User: The target is a nuclear transport factor 2 family protein from Actinomycetes: MTSAPCGGYSAARTTRDDSRSGHDDGARRRPGAAVRRLVDEQQILAPLTRYTHLCDARDGTAWEIFSEDGTDDHNLFGQAIHGWDAIESMFARSSENLEATAHFISNTEIEVDGDRAKTRTYAQCWTWLRFSGDKGAVRPCDYVFVGVYNDDLVRTADGWRISYRRTTPLGTGALGLGEGNETYFAAYAAGVARAL

The starting minibinder is: MSLSEEERENFRNFLYSIEMVFQILEKIPEGNDEAREIAYEKSDDFVEQIEDEEVKEELEEEFEELMDKYGGISADAEAFENAVDILYFF

This is the structural model for those sequences.
Amino acid sequence: MTSAPCGGYSAARTTRDDSRSGHDDGARRRPGAAVRRLVDEQQILAPLTRYTHLCDARDGTAWEIFSEDGTDDHNLFGQAIHGWDAIESMFARSSENLEATAHFISNTEIEVDGDRAKTRTYAQCWTWLRFSGDKGAVRPCDYVFVGVYNDDLVRTADGWRISYRRTTPLGTGALGLGEGNETYFAAYAAGVARAL
Amino acid sequence: MSLSEEERENFRNFLYSIEMVFQILEKIPEGNDEAREIAYEKSDDFVEQIEDEEVKEELEEEFEELMDKYGGISADAEAFENAVDILYFF
């Protein structure tokens, strides 16, 4: 999962040996391994981050971050969704009921084993439902999901893809945003309106 | 984890799923009793597999309390399915 930072060890950073005759240059002796690990981790984070952007753009392409036979398992009623076609169809149906979403991910722990990886990521999704307010109005969100993604990933020819995602809720519903707190929402609405 | 602990965890995940659906259904125009019927059918399917009668009764009571909490919700089957689809967007 999460590895200790390799760059944190206290190996000598500089040697007096000006020769390049060996591989033994302290922390720099293994730059290929450290660089490969860093590249792997960045490449693994890419589909996780991309998911949030694709979902929130609602352009119909978020399924791309899954492998072709990938599984999206929200553990809703013992059912999961398998494969690109089914995932694409589900996201399309979801989007018909959504005016806006904002996905936030953080705290990703990564474990890499060759061409496979596992990650654990905290997630929030702030949701404005299409049927619950004036279209385009600045208003409180309708629903906030807080949960964890436990992902299995595989390296493919096109990069890392999620082969299995388990989404586990940690909290649900409105977190008290805006209902009954007019002063807070007035300040928020004024700020967002100016930014637009 | 013991069998009863696993059964409780699984059913509480089911209760969580139902509650999330009904929280969304609160935002949907009124319909009929189909969404509630679906929730009851799913609950029956879950508890049918529970072997420990004390656990089964405990969890059935928790489900009834949840359904009472959302006792004013009137929605059709399509609304239930739409709510489930929304939950998958997370």

Where do they meet?

Expert: The binder's first and fourth helices face a largely nonpolar target site that includes Leu76, Phe77, Leu129 and Tyr143, while its tail reaches target His103, Cys125 and Phe145. Every structure here, and every gain, loss or unchanged outcome, is computed rather than measured.

User: What do the binder swaps Lys42Trp and Ala79Ile do? Lys42, in helix 2, touches target Phe77; Ala79, in helix 4, has no steady partner.

Expert: The candidate is more likely to bind, by the model, and becomes the running best. Trp42 still meets target Phe77, whose backbone gains hydrogen bonds from binder Asn13 and Ser17, while Ile79 finds no partner. An aromatic neighbour may suit Phe77, but neither swap is isolated.

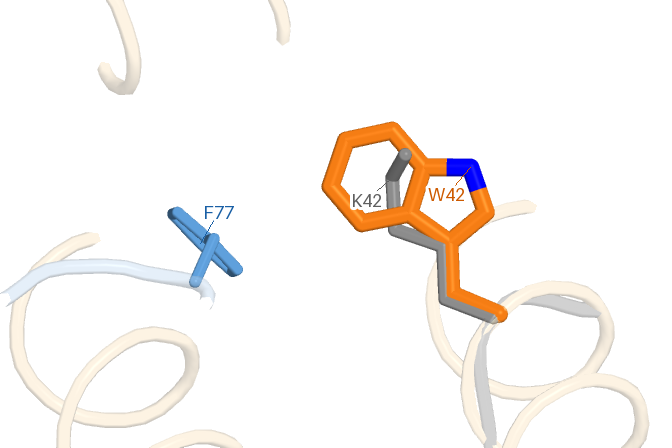
Lys42Trp beside target Phe77, with the old binder overlaid on the new pose, the old side chain gray, the new orange and the target's blue. Here and below, any dashes link polar atoms that lie close in one sampled model; the text goes by what most predictions agree on, which may be fewer bonds.

User: And Met20Lys with Tyr88Phe? Met20, in helix 1, touches target Phe145. Tyr88, in helix 4, lies against target His74, Leu76, Ile81 and Met90.

Expert: The model makes binding less likely, so both are dropped. Lys20 leaves target Phe145 for Leu76 and Thr172. Phe88 keeps the ring contacts but loses a hydrogen bond to the target's Leu76 backbone. Either the missing hydroxyl or a charge in nonpolar surroundings could be responsible.

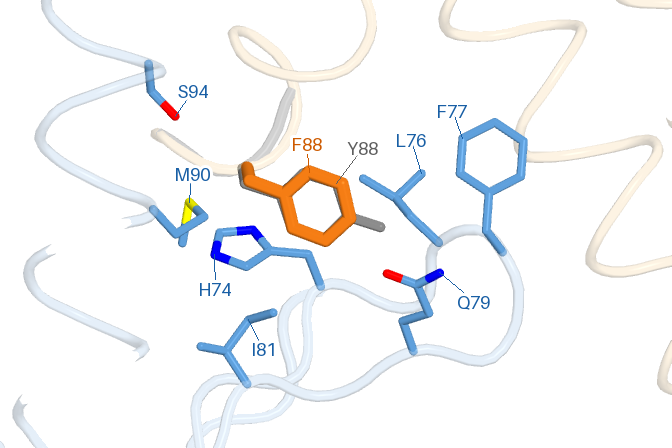
Tyr88Phe among target His74, Leu76, Ile81 and Met90.

User: What about Ile24Arg and Leu87Glu? Ile24, in helix 1, meets target Phe131 and Tyr143; Leu87, in helix 4, meets target Leu76.

Expert: Predicted binding becomes far less likely, and neither is kept. The pose shifts, with Arg24 reaching target Tyr143 and Phe185, and Glu87 only grazing the site. Charged side chains probably fit these hydrophobic patches poorly.

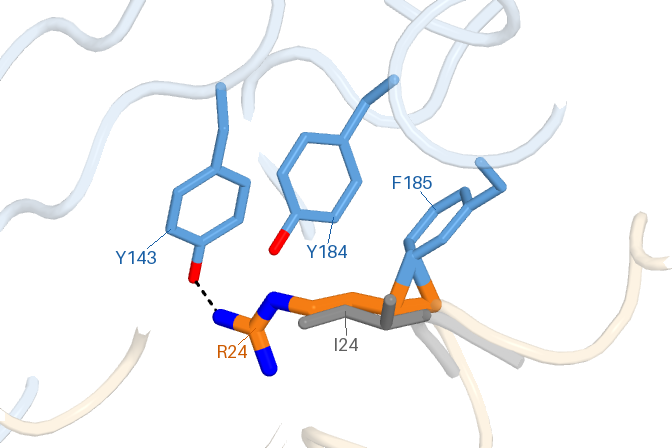
Ile24Arg near target Tyr143 and Phe185, with the old binder overlaid on the new pose.

User: How about Glu9Met and Phe89Asp? Glu9, in helix 1, pairs with target Arg194. Phe89, ending helix 4, nestles among target residues including Phe91, Leu98 and His103.

Expert: This candidate is about as likely to bind, by the model, so the running best stands. Met9 loses the salt bridge, while Asp89 forms one with target Arg58 and keeps its backbone hydrogen bond to target His103. The ring may be dispensable, or gains may offset losses.

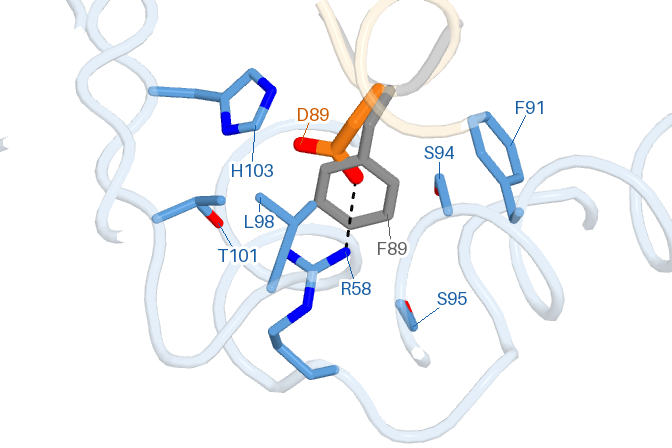
Phe89Asp among target Arg58, Phe91, Leu98 and His103.

User: And Tyr16Arg with Lys27Arg, in helix 1? Tyr16 touches target Pro169, and Lys27 target Leu129 and Asp142.

Expert: The modelled chance of binding hardly moves, and neither carries forward. Arg16 still touches target Pro169. Arg27 forms salt bridges with target Asp142 and Glu182 but leaves Leu129. Competition from water may limit what those charge pairs add.

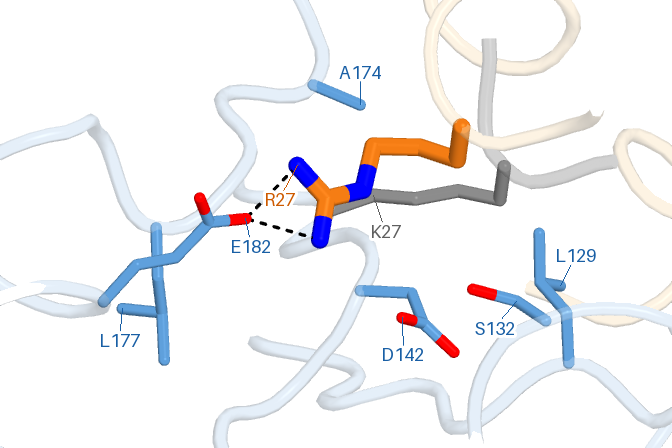
Lys27Arg near target Leu129, Asp142 and Glu182.

User: What does Ile28Ala do alone? Ile28, in the loop after helix 1, rests against target Phe131.

Expert: It makes binding more likely in the model, giving a new running best. Ala28 keeps that contact and binder Pro29 joins it, although binder Asn13 loses hydrogen bonds to the target backbone. A smaller side chain may let the loop settle against the ring.

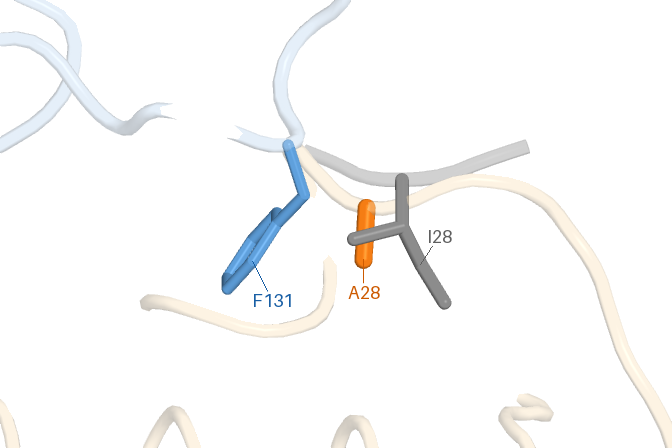
Ile28Ala beside target Phe131.

User: What about Glu9Lys, Phe14Tyr, Lys27Asn and Phe89Ala together? In helix 1, Glu9 now has no steady partner, Phe14 touches target Phe77, and Lys27 target Leu129 and Asp142. Phe89 still lies by target Phe91, Leu98 and His103.

Expert: The model finds this candidate more likely to bind, so all four carry forward. Lys9 stays free, Tyr14 keeps target Phe77, and Asn27 adds a backbone hydrogen bond to target Ser132. Ala89 gives up the ring contacts, but its backbone bonds to target Ser94 and His103. Binder Asn13 also regains its hydrogen bonds. No single swap can take credit, though position 89 seems not to need bulk.

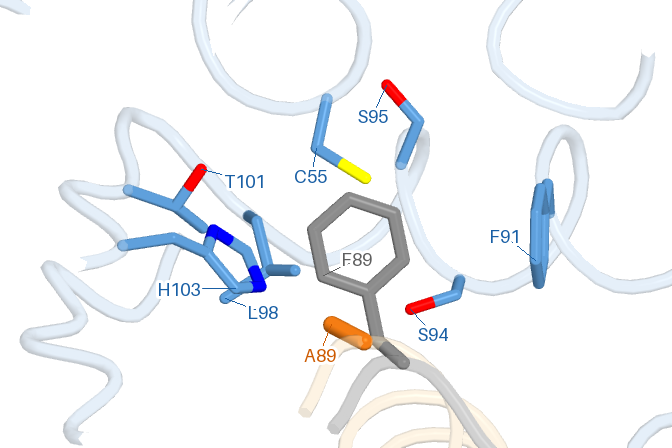
Phe89Ala among target Phe91, Ser94, Leu98 and His103.

User: And Phe90Ile? The binder's terminal Phe90 sits against target Cys125, Thr127, Tyr143 and Phe145.

Expert: Binding is predicted to be less likely, so Phe90 stays. Ile90 reaches target Cys125 and Phe145 but not Thr127 or Tyr143, and its backbone switches hydrogen-bond partners. A shorter, branched side chain probably fills this pocket less fully than a ring.

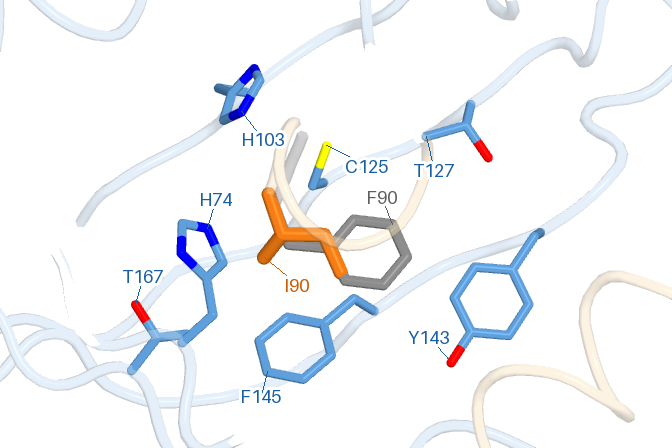
Phe90Ile among target Cys125, Thr127, Tyr143 and Phe145.

User: What about Asn13Tyr? Asn13, in helix 1, hydrogen-bonds to the target's loop backbone at Asn75, Phe77 and Gly78.

Expert: By the model, it is less likely to bind and is set aside. Tyr13 leans on target Asn75 without those bonds. The bulky ring presumably cannot reproduce the small amide's geometry.

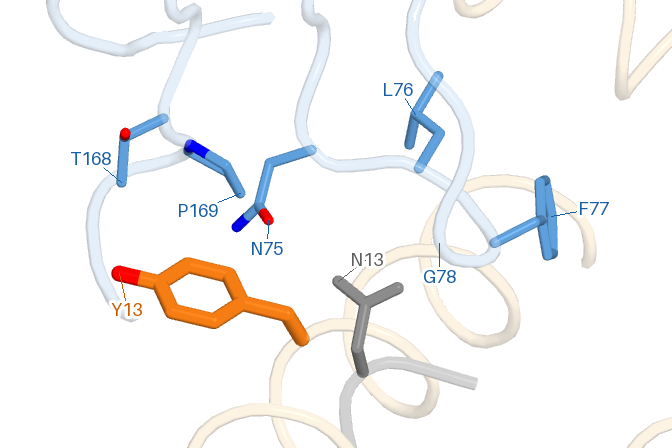
Asn13Tyr beside target Asn75, Phe77 and Gly78.

User: And Asn13Glu, replacing the same amide at that loop?

Expert: The running best stands, as modelled binding is less likely. Glu13 makes no lasting contact. Its carboxylate cannot donate hydrogen bonds to backbone carbonyls, which may explain the loss.

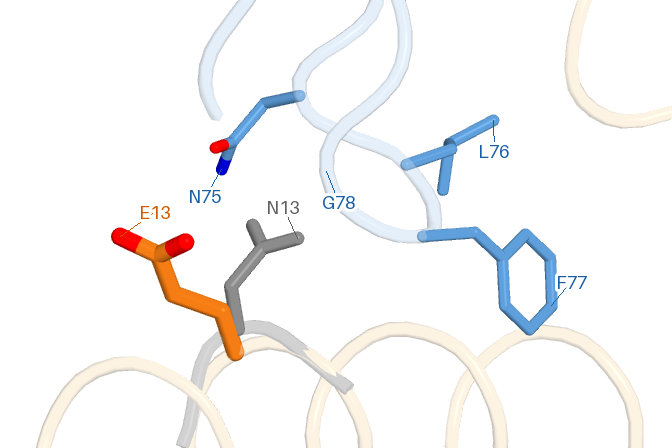
Asn13Glu beside target Asn75, Leu76, Phe77 and Gly78.

User: How do Ser4Ala and Glu26Arg fare? Both positions are in helix 1, without steady target contacts.

Expert: The predicted likelihood is essentially unchanged, and neither is adopted. The new residues do not engage the target either, which probably explains the tolerance.

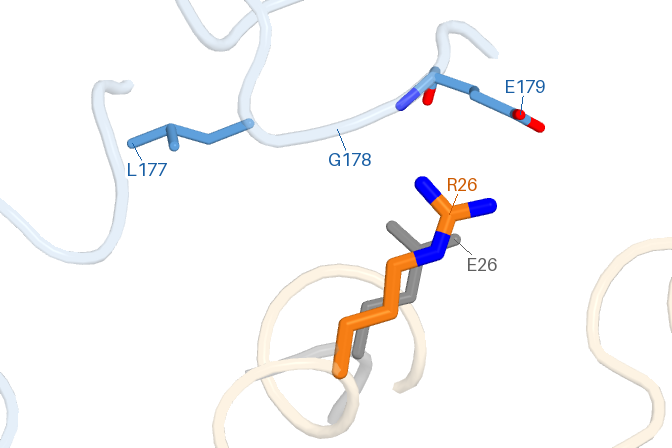
Glu26Arg with target Leu177, Gly178 and Glu179.

User: What about Phe90Asp, replacing the ring beside target Cys125, Tyr143 and Phe145?

Expert: That candidate is far less likely to bind, by the model, and is discarded. No reliable pose emerges. As with isoleucine, losing the ring probably hurts, and burying a charge would add to the cost.

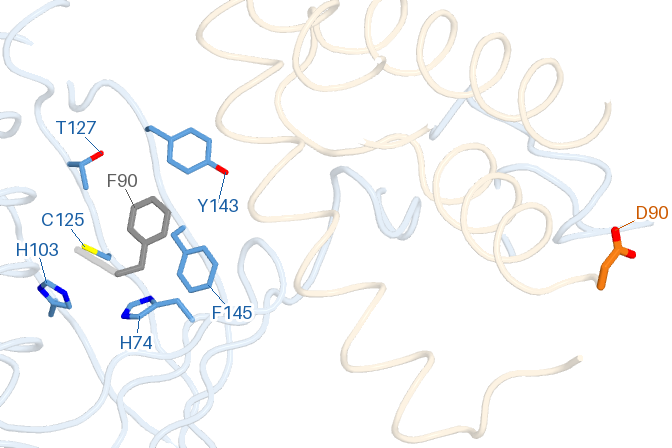
Phe90Asp overlaid on the earlier pose, among target Cys125, Tyr143 and Phe145.

User: And Val21Lys, Gln23Leu, Ala28Gly and Ile79Val? In helix 1, Val21 touches target Phe77 and Gln23 hydrogen-bonds to target Tyr143. Ala28 and now Ile79 meet target Phe131.

Expert: Together they make predicted binding far less likely, so none is kept. The binder cannot be placed with confidence. A charge beside target Phe77, a lost hydrogen bond or thinner packing around target Phe131 could each contribute.

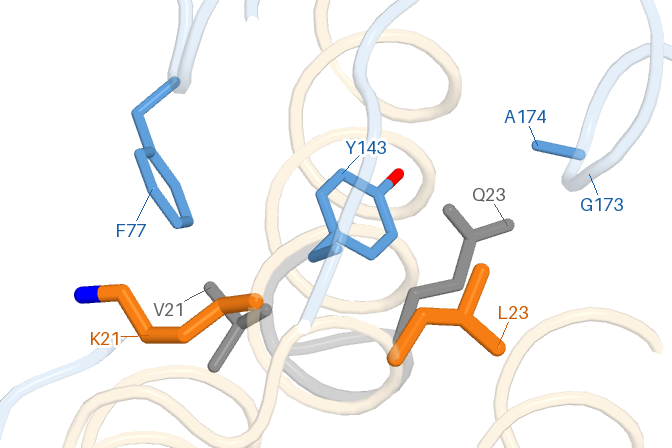
Gln23Leu and Val21Lys overlaid on the earlier pose, near target Phe77 and Tyr143.

User: What of Pro29Glu, Glu62Phe, Val84Ile and Asp85Met? Pro29 touches target Phe131, while Glu62, in helix 3, has no steady partner. In helix 4, Val84 meets target Phe77 and Asp85 forms a salt bridge with target Arg93.

Expert: The model rates binding far less likely, leaving the running best in place. There is no dependable pose to inspect. Losing the salt bridge or proline's rigidity might matter, but the swaps cannot be separated.

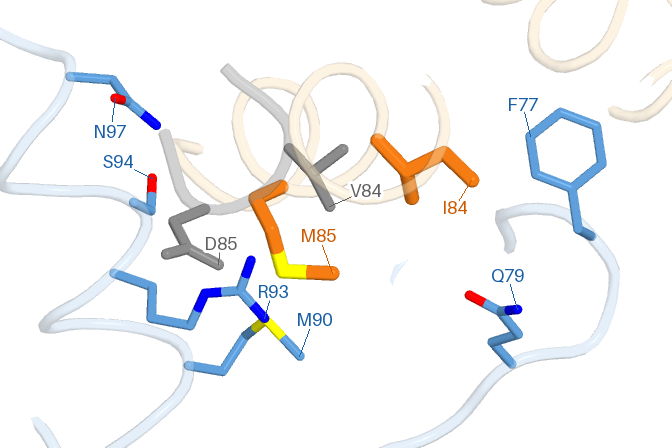
Asp85Met and Val84Ile with target Phe77, Met90 and Arg93.

User: And Pro29Phe alone, at that loop contact with target Phe131?

Expert: It is far less likely to bind, by the model, so Pro29 remains. The pose is too uncertain to give contacts. Proline may hold the loop in a shape that neither phenylalanine nor glutamate supports.

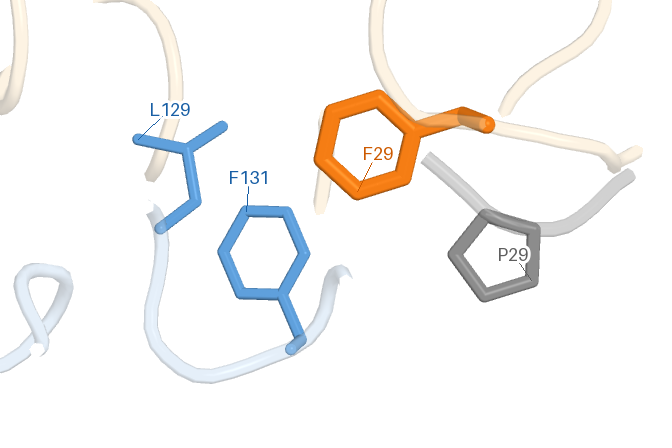
Pro29Phe near target Leu129 and Phe131.

User: Which design is best overall?

Expert: The one carrying Glu9Lys, Phe14Tyr, Lys27Asn, Ile28Ala, Lys42Trp, Ala79Ile and Phe89Ala. By the model, it is far more likely to bind than the start, with a confidently predicted interface.

Its sequence is: MSLSEEERKNFRNYLYSIEMVFQILENAPEGNDEAREIAYEWSDDFVEQIEDEEVKEELEEEFEELMDKYGGISADAEIFENAVDILYAF

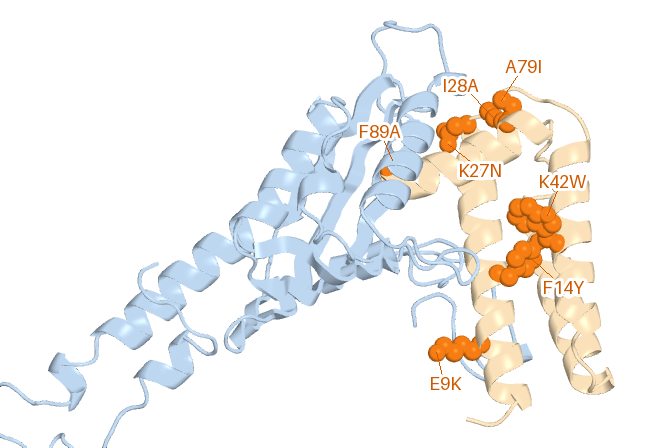
The final complex, with the target pale blue, the binder pale orange and side chains that differ from the start as orange spheres.

User: So what does this target want from a binder?

Expert: The predictions favor an aromatic ring at binder position 90, against target Cys125, Tyr143 and Phe145, and a small amide at 13 to bond with the target's loop backbone. Beside target Phe131, they prefer alanine at 28 and proline at 29. Single swaps support each of these.

Combined swaps and contacts suggest surrounding target Leu76 and Phe77 with aromatic or nonpolar side chains, such as binder Tyr14, Val21, Trp42, Leu87 and Tyr88. They also favor keeping binder Gln23 by target Tyr143 and binder Asp85 by target Arg93. Binder position 89 can be small, apparently contributing through its backbone.

The predictions argue against replacing binder Asn13, Pro29 or Phe90 and, less certainly, against charges at the hydrophobic positions 20, 21, 24 and 87.